Researcher: How does an antibody grip a surface where exposed strands mix charged, polar and greasy side chains, with helical residues alongside? The target is a transcription elongation factor from an unclassified Candidatus Bathyarchaeota, possibly just one domain of it.

The target sequence is: MGRRRRKVVKIVKKKLPVFFLCPRCGKNAVRVIMNKKLGRASVICGFCNLSASFEISPTMAPVDAYCLFVDNYYGMGGHEEVAAREG

The starting antibody Fv is: VH: EVQLVESGGGLVQPGGSLRLSCAASGFTLSDYFMHWVRQSPGKGLEWVARIIASEGDTRYADSVKGRFTISADTSKNTAYLQMNSLRAEDTAIYYCSRSLAKYYNDFGYWGQGTLVTVSS VL: DIQMTQSPILLSASVGDRVTITCRASQDVIFGLAWYQQRTNGSPRLLIYSVNNLQSGVPSRFSGSRSGTDFTLTISSLQPEDIADYYCQQSELFPFTFGAGTKVEIK

Structure prediction before any mutation:
Amino acid sequence: MGRRRRKVVKIVKKKLPVFFLCPRCGKNAVRVIMNKKLGRASVICGFCNLSASFEISPTMAPVDAYCLFVDNYYGMGGHEEVAAREG
Amino acid sequence: EVQLVESGGGLVQPGGSLRLSCAASGFTLSDYFMHWVRQSPGKGLEWVARIIASEGDTRYADSVKGRFTISADTSKNTAYLQMNSLRAEDTAIYYCSRSLAKYYNDFGYWGQGTLVTVSS
Amino acid sequence: DIQMTQSPILLSASVGDRVTITCRASQDVIFGLAWYQQRTNGSPRLLIYSVNNLQSGVPSRFSGSRSGTDFTLTISSLQPEDIADYYCQQSELFPFTFGAGTKVEIK
Repeated sequence: MGRRRRKVVKIVKKKLPVFFLCPRCGKNAVRVIMNKKLGRASVICGFCNLSASFEISPTMAPVDAYCLFVDNYYGMGGHEEVAAREG
Repeated sequence: EVQLVESGGGLVQPGGSLRLSCAASGFTLSDYFMHWVRQSPGKGLEWVARIIASEGDTRYADSVKGRFTISADTSKNTAYLQMNSLRAEDTAIYYCSRSLAKYYNDFGYWGQGTLVTVSS
Repeated sequence: DIQMTQSPILLSASVGDRVTITCRASQDVIFGLAWYQQRTNGSPRLLIYSVNNLQSGVPSRFSGSRSGTDFTLTISSLQPEDIADYYCQQSELFPFTFGAGTKVEIK
């Protein structure tokens, strides 16, 4: 439909995907899919296929699920060298 | 390192009760989902119960609902399974398991198991 | 409940063979699929989580894949220490359910 540029409302058959930085490969290719009815999130890097499905709380936003995905990656032995903050 | 040590198994008559303990070390129990999973020749591996100690959330398999209670004592870093009204089909090795990671339900770490035998 | 139908029940192979074990889920489990190894007198050990992610410390000859609701554990070159029972498990929906297991032996 041709109205999407003149009117932000409305034509919304799809939303642009939000991609996050992958903790393993470094590409902005991580997508989060939230299923609030089932209380689950599915997260996958479209480049390197690092993935997980896990429970979410009712108040989690996609960025919260992404942060959990990243924190769990580092906690499961994904201790790759990461740029440290000022020491 | 993550360690889980189950205890409290034994022989009990039908209708009896047992309380299993799972002593956890190497991690803070309230940071992870904790599970009981049992294994028997007739049913293989069967998930029994889960607790999210930080939230008090508990879930049970239908076969044990109303008879078993999962709980945790975060000050002792220990999970428990209170088993009441035991039946012959509850005979199994009972494993305590910690989720692989926060909010995951994969069974990332397992104890050695404790045998529960329910027999007349 | 999601049923996990695992095959074969028994698998005999030679050292060095490529071995595959299959689980079929009765409904979609998205990424909530794991594989476990259990050696004689041992506890289950996580091998693969989220369909195809290798757990730390697991040899790289183990891999997981999917086609629809059919999930496969592959051992690219069977080793003597891989003699064990293998189980798939779905963790997407309650109640979490396991396959019946596959016994792998060396002939």

Modeller: Burying a polar group costs it its water, so it generally needs a partner, while greasy patches need a close fit. All structures and binding outcomes here are computational estimates, and none has been measured. Numbering runs sequentially along each chain, and the best design so far is the reference.

Researcher: The first round changes heavy phenylalanine 33 to tyrosine and light phenylalanine 31 to leucine. What do those rings touch?

Modeller: Heavy Phe33 lies against target Glu55. Light Phe31 covers target Ser42, Ile44, Ser51 and Ala52, and its backbone hydrogen-bonds to Ser53. The pair is predicted to weaken binding. No reliable pose emerges; leucine may cover the strands less well, but either mutation could be responsible.

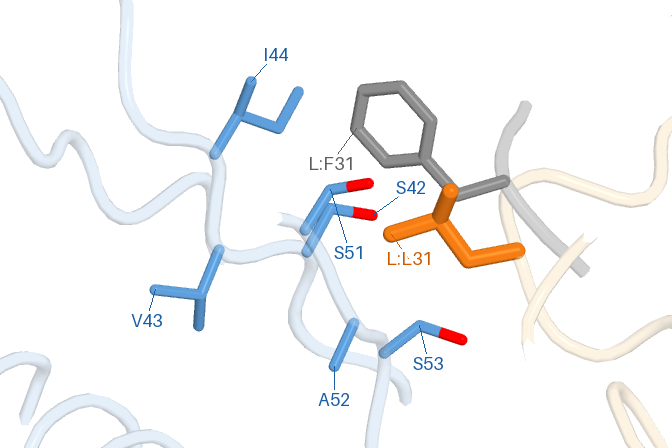
Light phenylalanine 31 to leucine near target Ser42, Ile44 and Ser51, with the old side chain gray, the new one orange and target residues blue. Here and below, any dashes link polar atoms that lie close in one sampled model; only those that persist from model to model count as bonds in the text.

Researcher: What about heavy phenylalanine 33 to asparagine, with light asparagine 53 to tyrosine?

Modeller: Besides the ring on target Glu55, this alters light Asn53, which hydrogen-bonds to the backbone and side chain of target Ser51. Predicted affinity falls. The placement is uncertain, though a tyrosine would probably struggle to reproduce those short polar links.

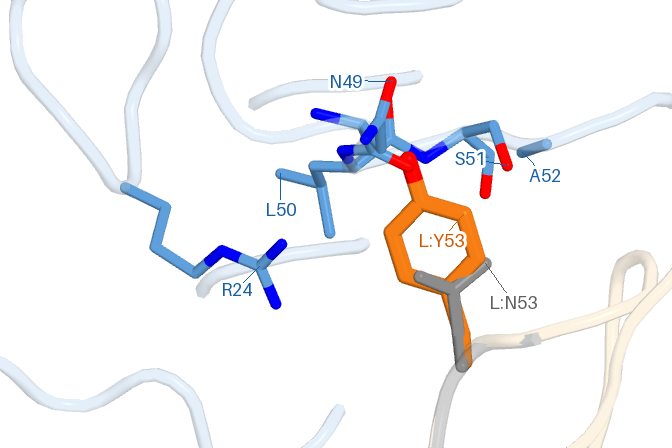
Light asparagine 53 to tyrosine, overlaid on the reference pose near target Leu50, Ser51 and Ala52.

Researcher: And light glycine 32 to methionine, with light serine 91 to asparagine?

Modeller: Gly32 grazes target Ser53, while the backbone of Ser91 hydrogen-bonds to target Arg40. Together the mutations are predicted to be deleterious. Both add bulk, so crowding is plausible, but there is no dependable pose to confirm it.

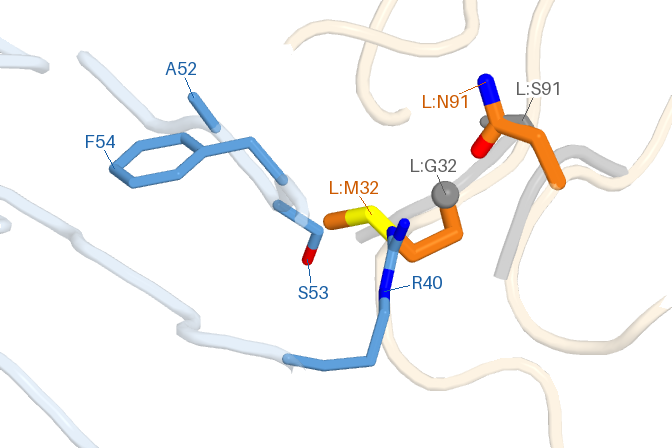
Light glycine 32 to methionine and serine 91 to asparagine, overlaid on the reference pose near target Arg40 and Ser53.

Researcher: Suppose light glycine 32 goes to leucine and light tyrosine 49 to isoleucine.

Modeller: The glycine just reaches target Ser53, and Tyr49, a framework residue, rests on target Met76. Predicted affinity is lower, again without a settled pose. Leucine may be too large, or the methionine may miss its aromatic partner.

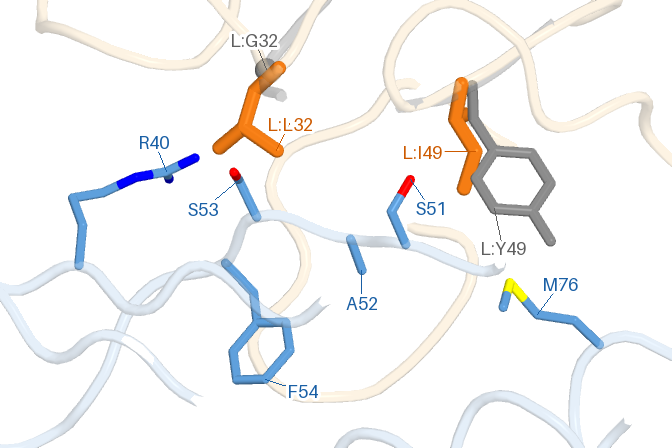
Light glycine 32 to leucine and tyrosine 49 to isoleucine, overlaid on the reference pose near target Ser53 and Met76.

Researcher: How about heavy tyrosine 103 to tryptophan, with light serine 56 to threonine?

Modeller: Tyr103, in CDR-H3, pairs backbone to backbone with target Glu55 and packs against Glu55, Met60 and Leu68. Ser56 only brushes target Met76. This round is predicted to weaken binding. The new contacts are unresolved, although a larger ring could disturb that backbone pairing. The starting design remains the reference.

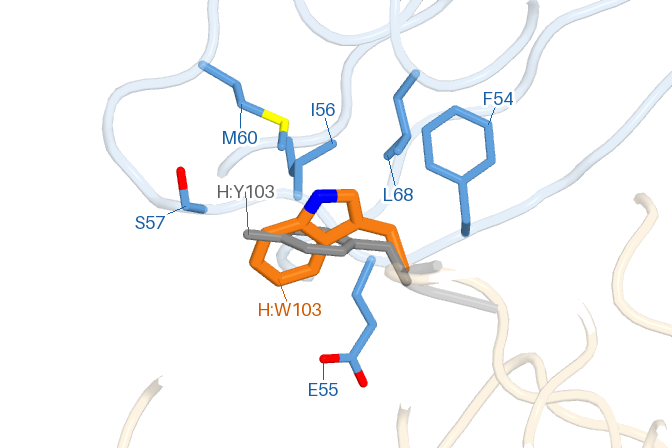
Heavy tyrosine 103 to tryptophan, overlaid on the reference pose near target Glu55, Met60 and Leu68.

Researcher: What happens with light valine 29 to isoleucine and light glycine 32 to serine?

Modeller: Val29 has no consistent target contact, and Gly32 skims target Ser53. Predicted affinity rises, and this becomes the reference. Ser32 hydrogen-bonds to target Arg40, while Ile29 stays off the target. Light Ser50 loses its bond to the target Ser51 backbone, and light Glu92 its backbone bond to Arg40. A small hydroxyl seems to suit this polar spot, though the isoleucine may contribute indirectly.

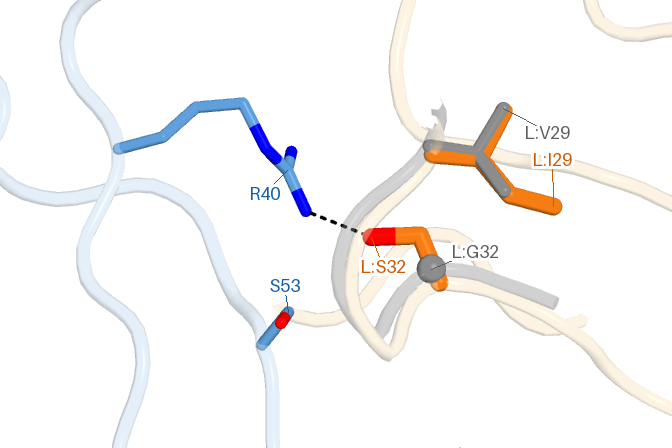
Light glycine 32 to serine and valine 29 to isoleucine, with target Arg40 and Ser53.

Researcher: Then light asparagine 52 to aspartate, with light glutamate 92 to tyrosine?

Modeller: Asn52 hydrogen-bonds to the backbone of target Asn49, and Glu92 lies against target Arg40 in a salt bridge. Predicted affinity falls sharply, and no pose is trustworthy. Tyrosine cannot balance the arginine's charge, and aspartate may be costly to bury; their effects cannot be separated.

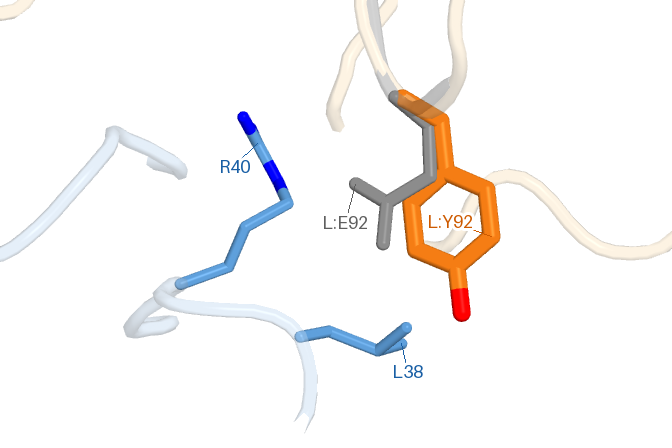
Light glutamate 92 to tyrosine, overlaid on the reference pose near target Leu38 and Arg40.

Researcher: What of light serine 56 to aspartate and light serine 91 to leucine?

Modeller: In this reference both make only glancing contact, Ser56 with target Met76 and Ser91 with target Arg40. The pair is predicted to be strongly deleterious. The complex has no convincing pose, and such faint contacts do not explain so large a drop.

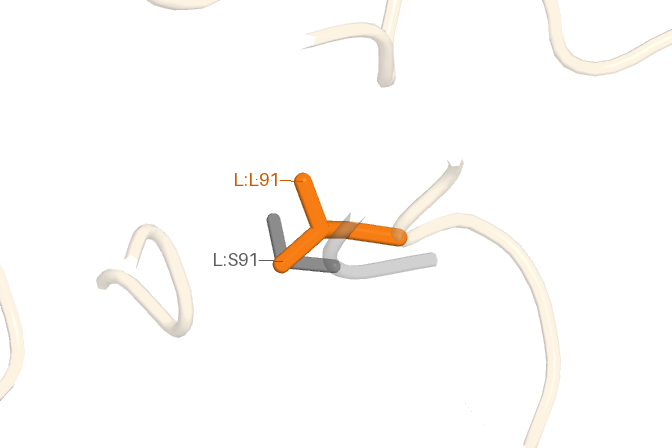
Light serine 91 to leucine, with no target residue close enough to be drawn.

Researcher: And light asparagine 52 to phenylalanine, alone?

Modeller: That replaces the CDR-L2 amide bonded to the backbone of target Asn49. Predicted affinity is much higher, making this the reference. Phe52 packs against target Ile44 and Asn49. Light Ser32 gains a hydrogen bond to target Ser53, while light Ser50 packs on target Ser51 and light Asn53 gains a bond to it. Heavy Tyr103 leaves target Met60, and light Phe31 leaves target Ser51 and Ala52. Covering the greasy isoleucine is probably worth more than the old hydrogen bond, and here a single mutation accounts for the gain.

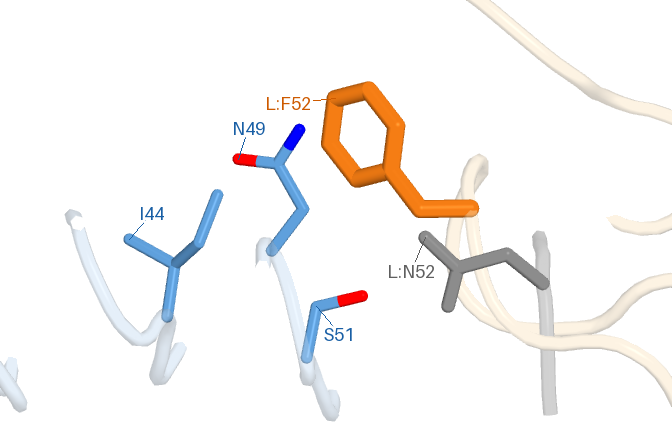
Light asparagine 52 to phenylalanine, with target Ile44, Asn49 and Ser51.

Researcher: What about heavy aspartate 31 to threonine, with light phenylalanine 96 to leucine?

Modeller: Neither residue touches the target consistently. The pair is predicted to be beneficial and is carried forward into the reference. The replacements make no stable contact either, and heavy Tyr104 loses its packing on target Ala52. The contacts leave this gain unexplained.

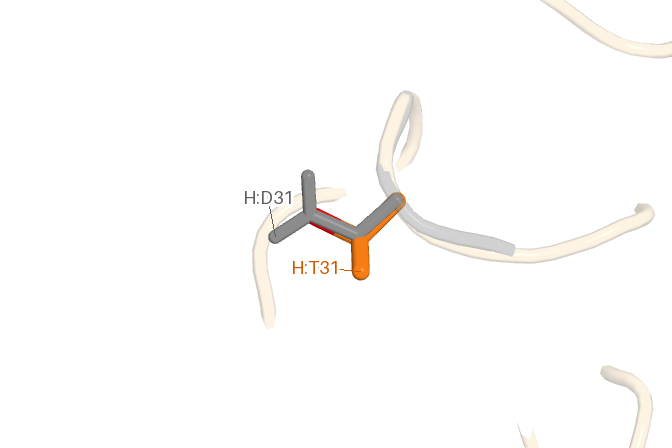
Heavy aspartate 31 to threonine, with no target residue near enough to be drawn.

Researcher: Take heavy leucine 100 to phenylalanine and heavy tyrosine 104 to histidine.

Modeller: Leu100 sits on target Met76, and Tyr104 spans target Phe54 and Asn72. Predicted affinity is lower. Phe100 keeps Met76, but His104 touches Ala52 and Phe54 without Asn72. Heavy Ala101 loses Met76, while light Asn53 picks up target Leu50. The hold on the helical side appears to loosen, through either mutation or both.

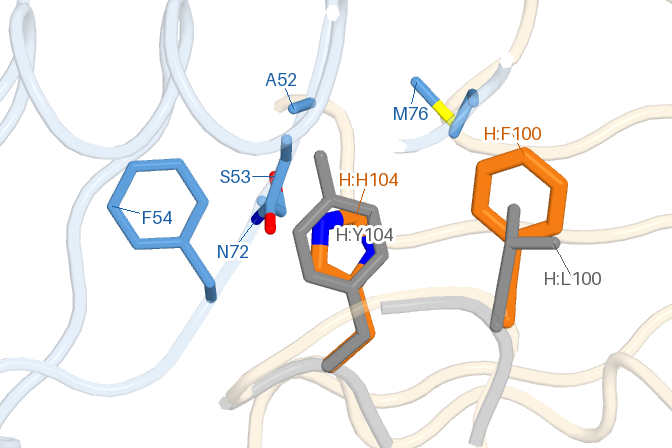
Heavy tyrosine 104 to histidine and leucine 100 to phenylalanine, with target Phe54, Asn72 and Met76.

Researcher: How do heavy lysine 102 to serine and light serine 32 to threonine fare?

Modeller: Lys102 bonds through its backbone to target Asn72, and Ser32 hydrogen-bonds to target Arg40 and Ser53. The mutations are predicted to weaken binding. Ser102 keeps the backbone bond, and heavy Tyr104 regains target Ala52, but Thr32 merely packs against target Ser53. Its extra methyl may turn the hydroxyl away from its partners, though losing the lysine could also matter.

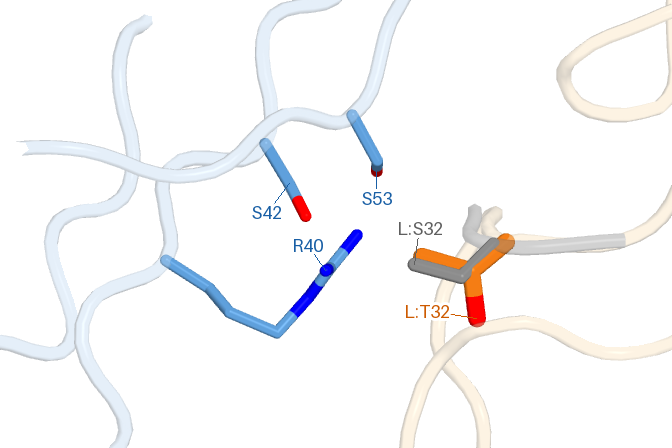
Light serine 32 to threonine, with target Arg40, Ser42 and Ser53.

Researcher: And heavy tyrosine 104 to valine by itself?

Modeller: This removes the ring lying between target Phe54 and Asn72. Predicted affinity falls. Val104 reaches only Phe54, and heavy Tyr103 stops packing on target Glu55. Histidine also missed Asn72, suggesting that this position needs the tyrosine's length to link strand and helix.

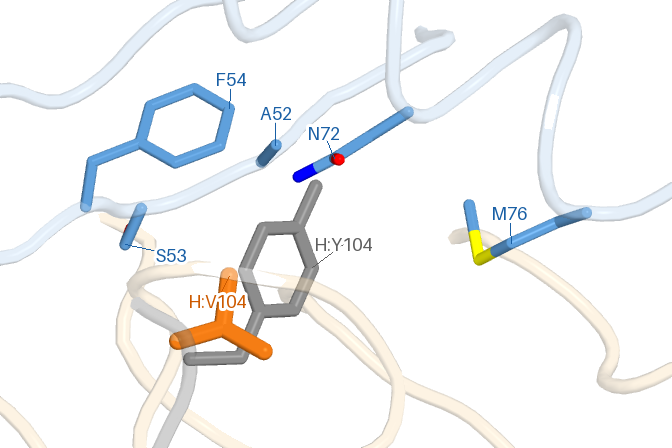
Heavy tyrosine 104 to valine, with target Phe54, Asn72 and Met76.

Researcher: What does heavy asparagine 105 to aspartate do?

Modeller: Asn105 hydrogen-bonds to target Glu55. The mutation is predicted to be deleterious. Asp105 forms a salt bridge with target Arg40, and heavy Tyr104 picks up target Ala52, but the new negative charge sits close to Glu55, and light Ser32 loses its bond to Arg40. Repulsion and lost hydrogen bonding probably outweigh the salt bridge.

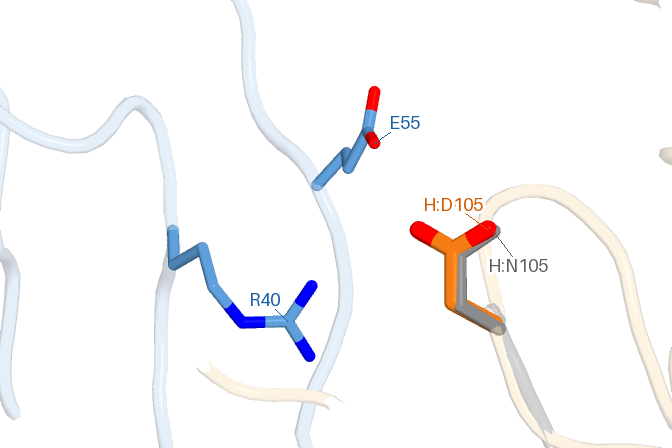
Heavy asparagine 105 to aspartate, with target Arg40 and Glu55.

Researcher: Consider light serine 32 to asparagine, with light serine 50 to glutamine.

Modeller: Ser32 links target Arg40 and Ser53. Ser50 packs on target Ser51 and Ala52, with a backbone bond to Ser51. Predicted affinity is far lower. Asn32 holds only Ser53, while Gln50 keeps the old contacts and also reaches Ser53. Among other shifts, light Glu92 regains its backbone bond to Arg40, but light Tyr49 leaves target Met76 and heavy Tyr103 stops packing on target Glu55. The longer amides may crowd the strand and shift both chains.

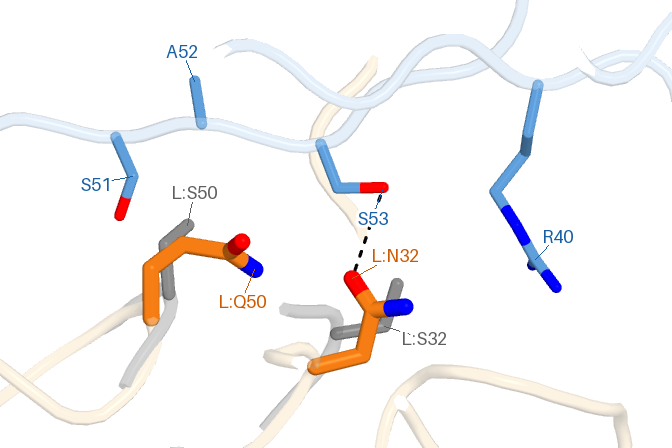
Light serine 50 to glutamine and serine 32 to asparagine, with target Arg40, Ser51, Ala52 and Ser53.

Researcher: And heavy lysine 102 to arginine?

Modeller: The lysine's contact is its backbone bond to target Asn72. The swap is predicted to be neutral, so the reference stands. Arg102 keeps that bond, as serine did, which suggests the bond depends little on the side chain.

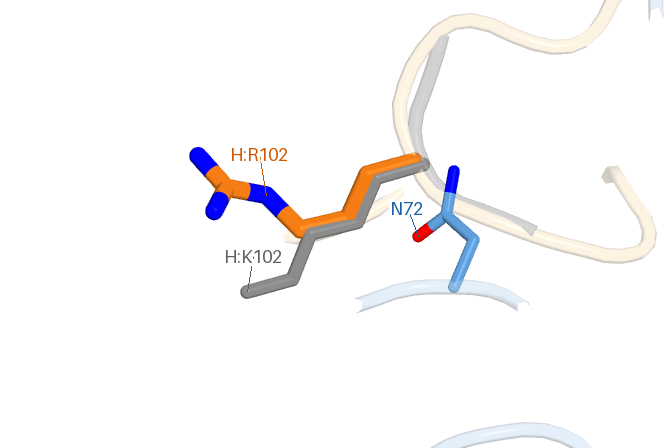
Heavy lysine 102 to arginine, with target Asn72.

Researcher: Which design is best overall?

Modeller: The one carrying heavy aspartate 31 to threonine, plus light valine 29 to isoleucine, glycine 32 to serine, asparagine 52 to phenylalanine and phenylalanine 96 to leucine. Its predicted affinity is much higher than the starting design's, and its interface is modelled with confidence.

Its sequence is: VH: EVQLVESGGGLVQPGGSLRLSCAASGFTLSTYFMHWVRQSPGKGLEWVARIIASEGDTRYADSVKGRFTISADTSKNTAYLQMNSLRAEDTAIYYCSRSLAKYYNDFGYWGQGTLVTVSS VL: DIQMTQSPILLSASVGDRVTITCRASQDIIFSLAWYQQRTNGSPRLLIYSVFNLQSGVPSRFSGSRSGTDFTLTISSLQPEDIADYYCQQSELFPLTFGAGTKVEIK

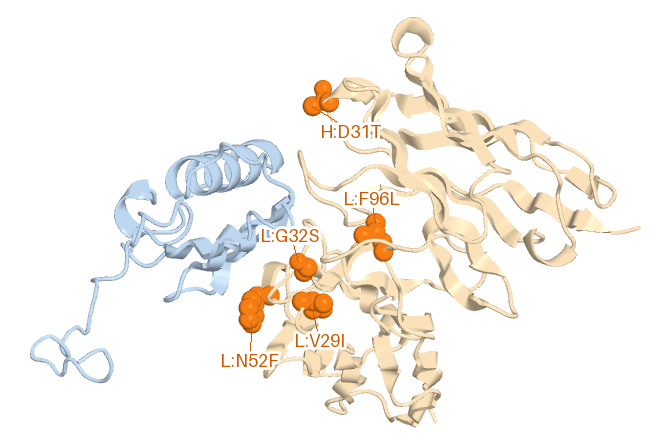
The whole final complex, with the target pale blue, the binder pale orange and side chains that differ from the start as orange spheres.

Researcher: So what does this target want from a binder?

Modeller: The predictions favor aromatic cover for target Ile44, from light Phe52 and Phe31, with small polar residues along the neighboring strand. Light Ser32 links target Arg40 and Ser53, light Ser50 and Asn53 hold target Ser51, and light Glu92 balances Arg40's charge. Target Glu55 is met by heavy Arg50, Phe33, the neutral amide of Asn105 and the backbone of Tyr103. Heavy Tyr104 reaches from target Phe54 to Asn72, while heavy Leu100 and Ala101 and light Tyr49 cover target Met76.

Single mutations argue against a negative charge at heavy 105 or a short side chain at heavy 104. Less certainly, because the mutations came in pairs, the predictions disfavor anything larger than serine at light 32, 50 or 91, and giving up the acid at light 92.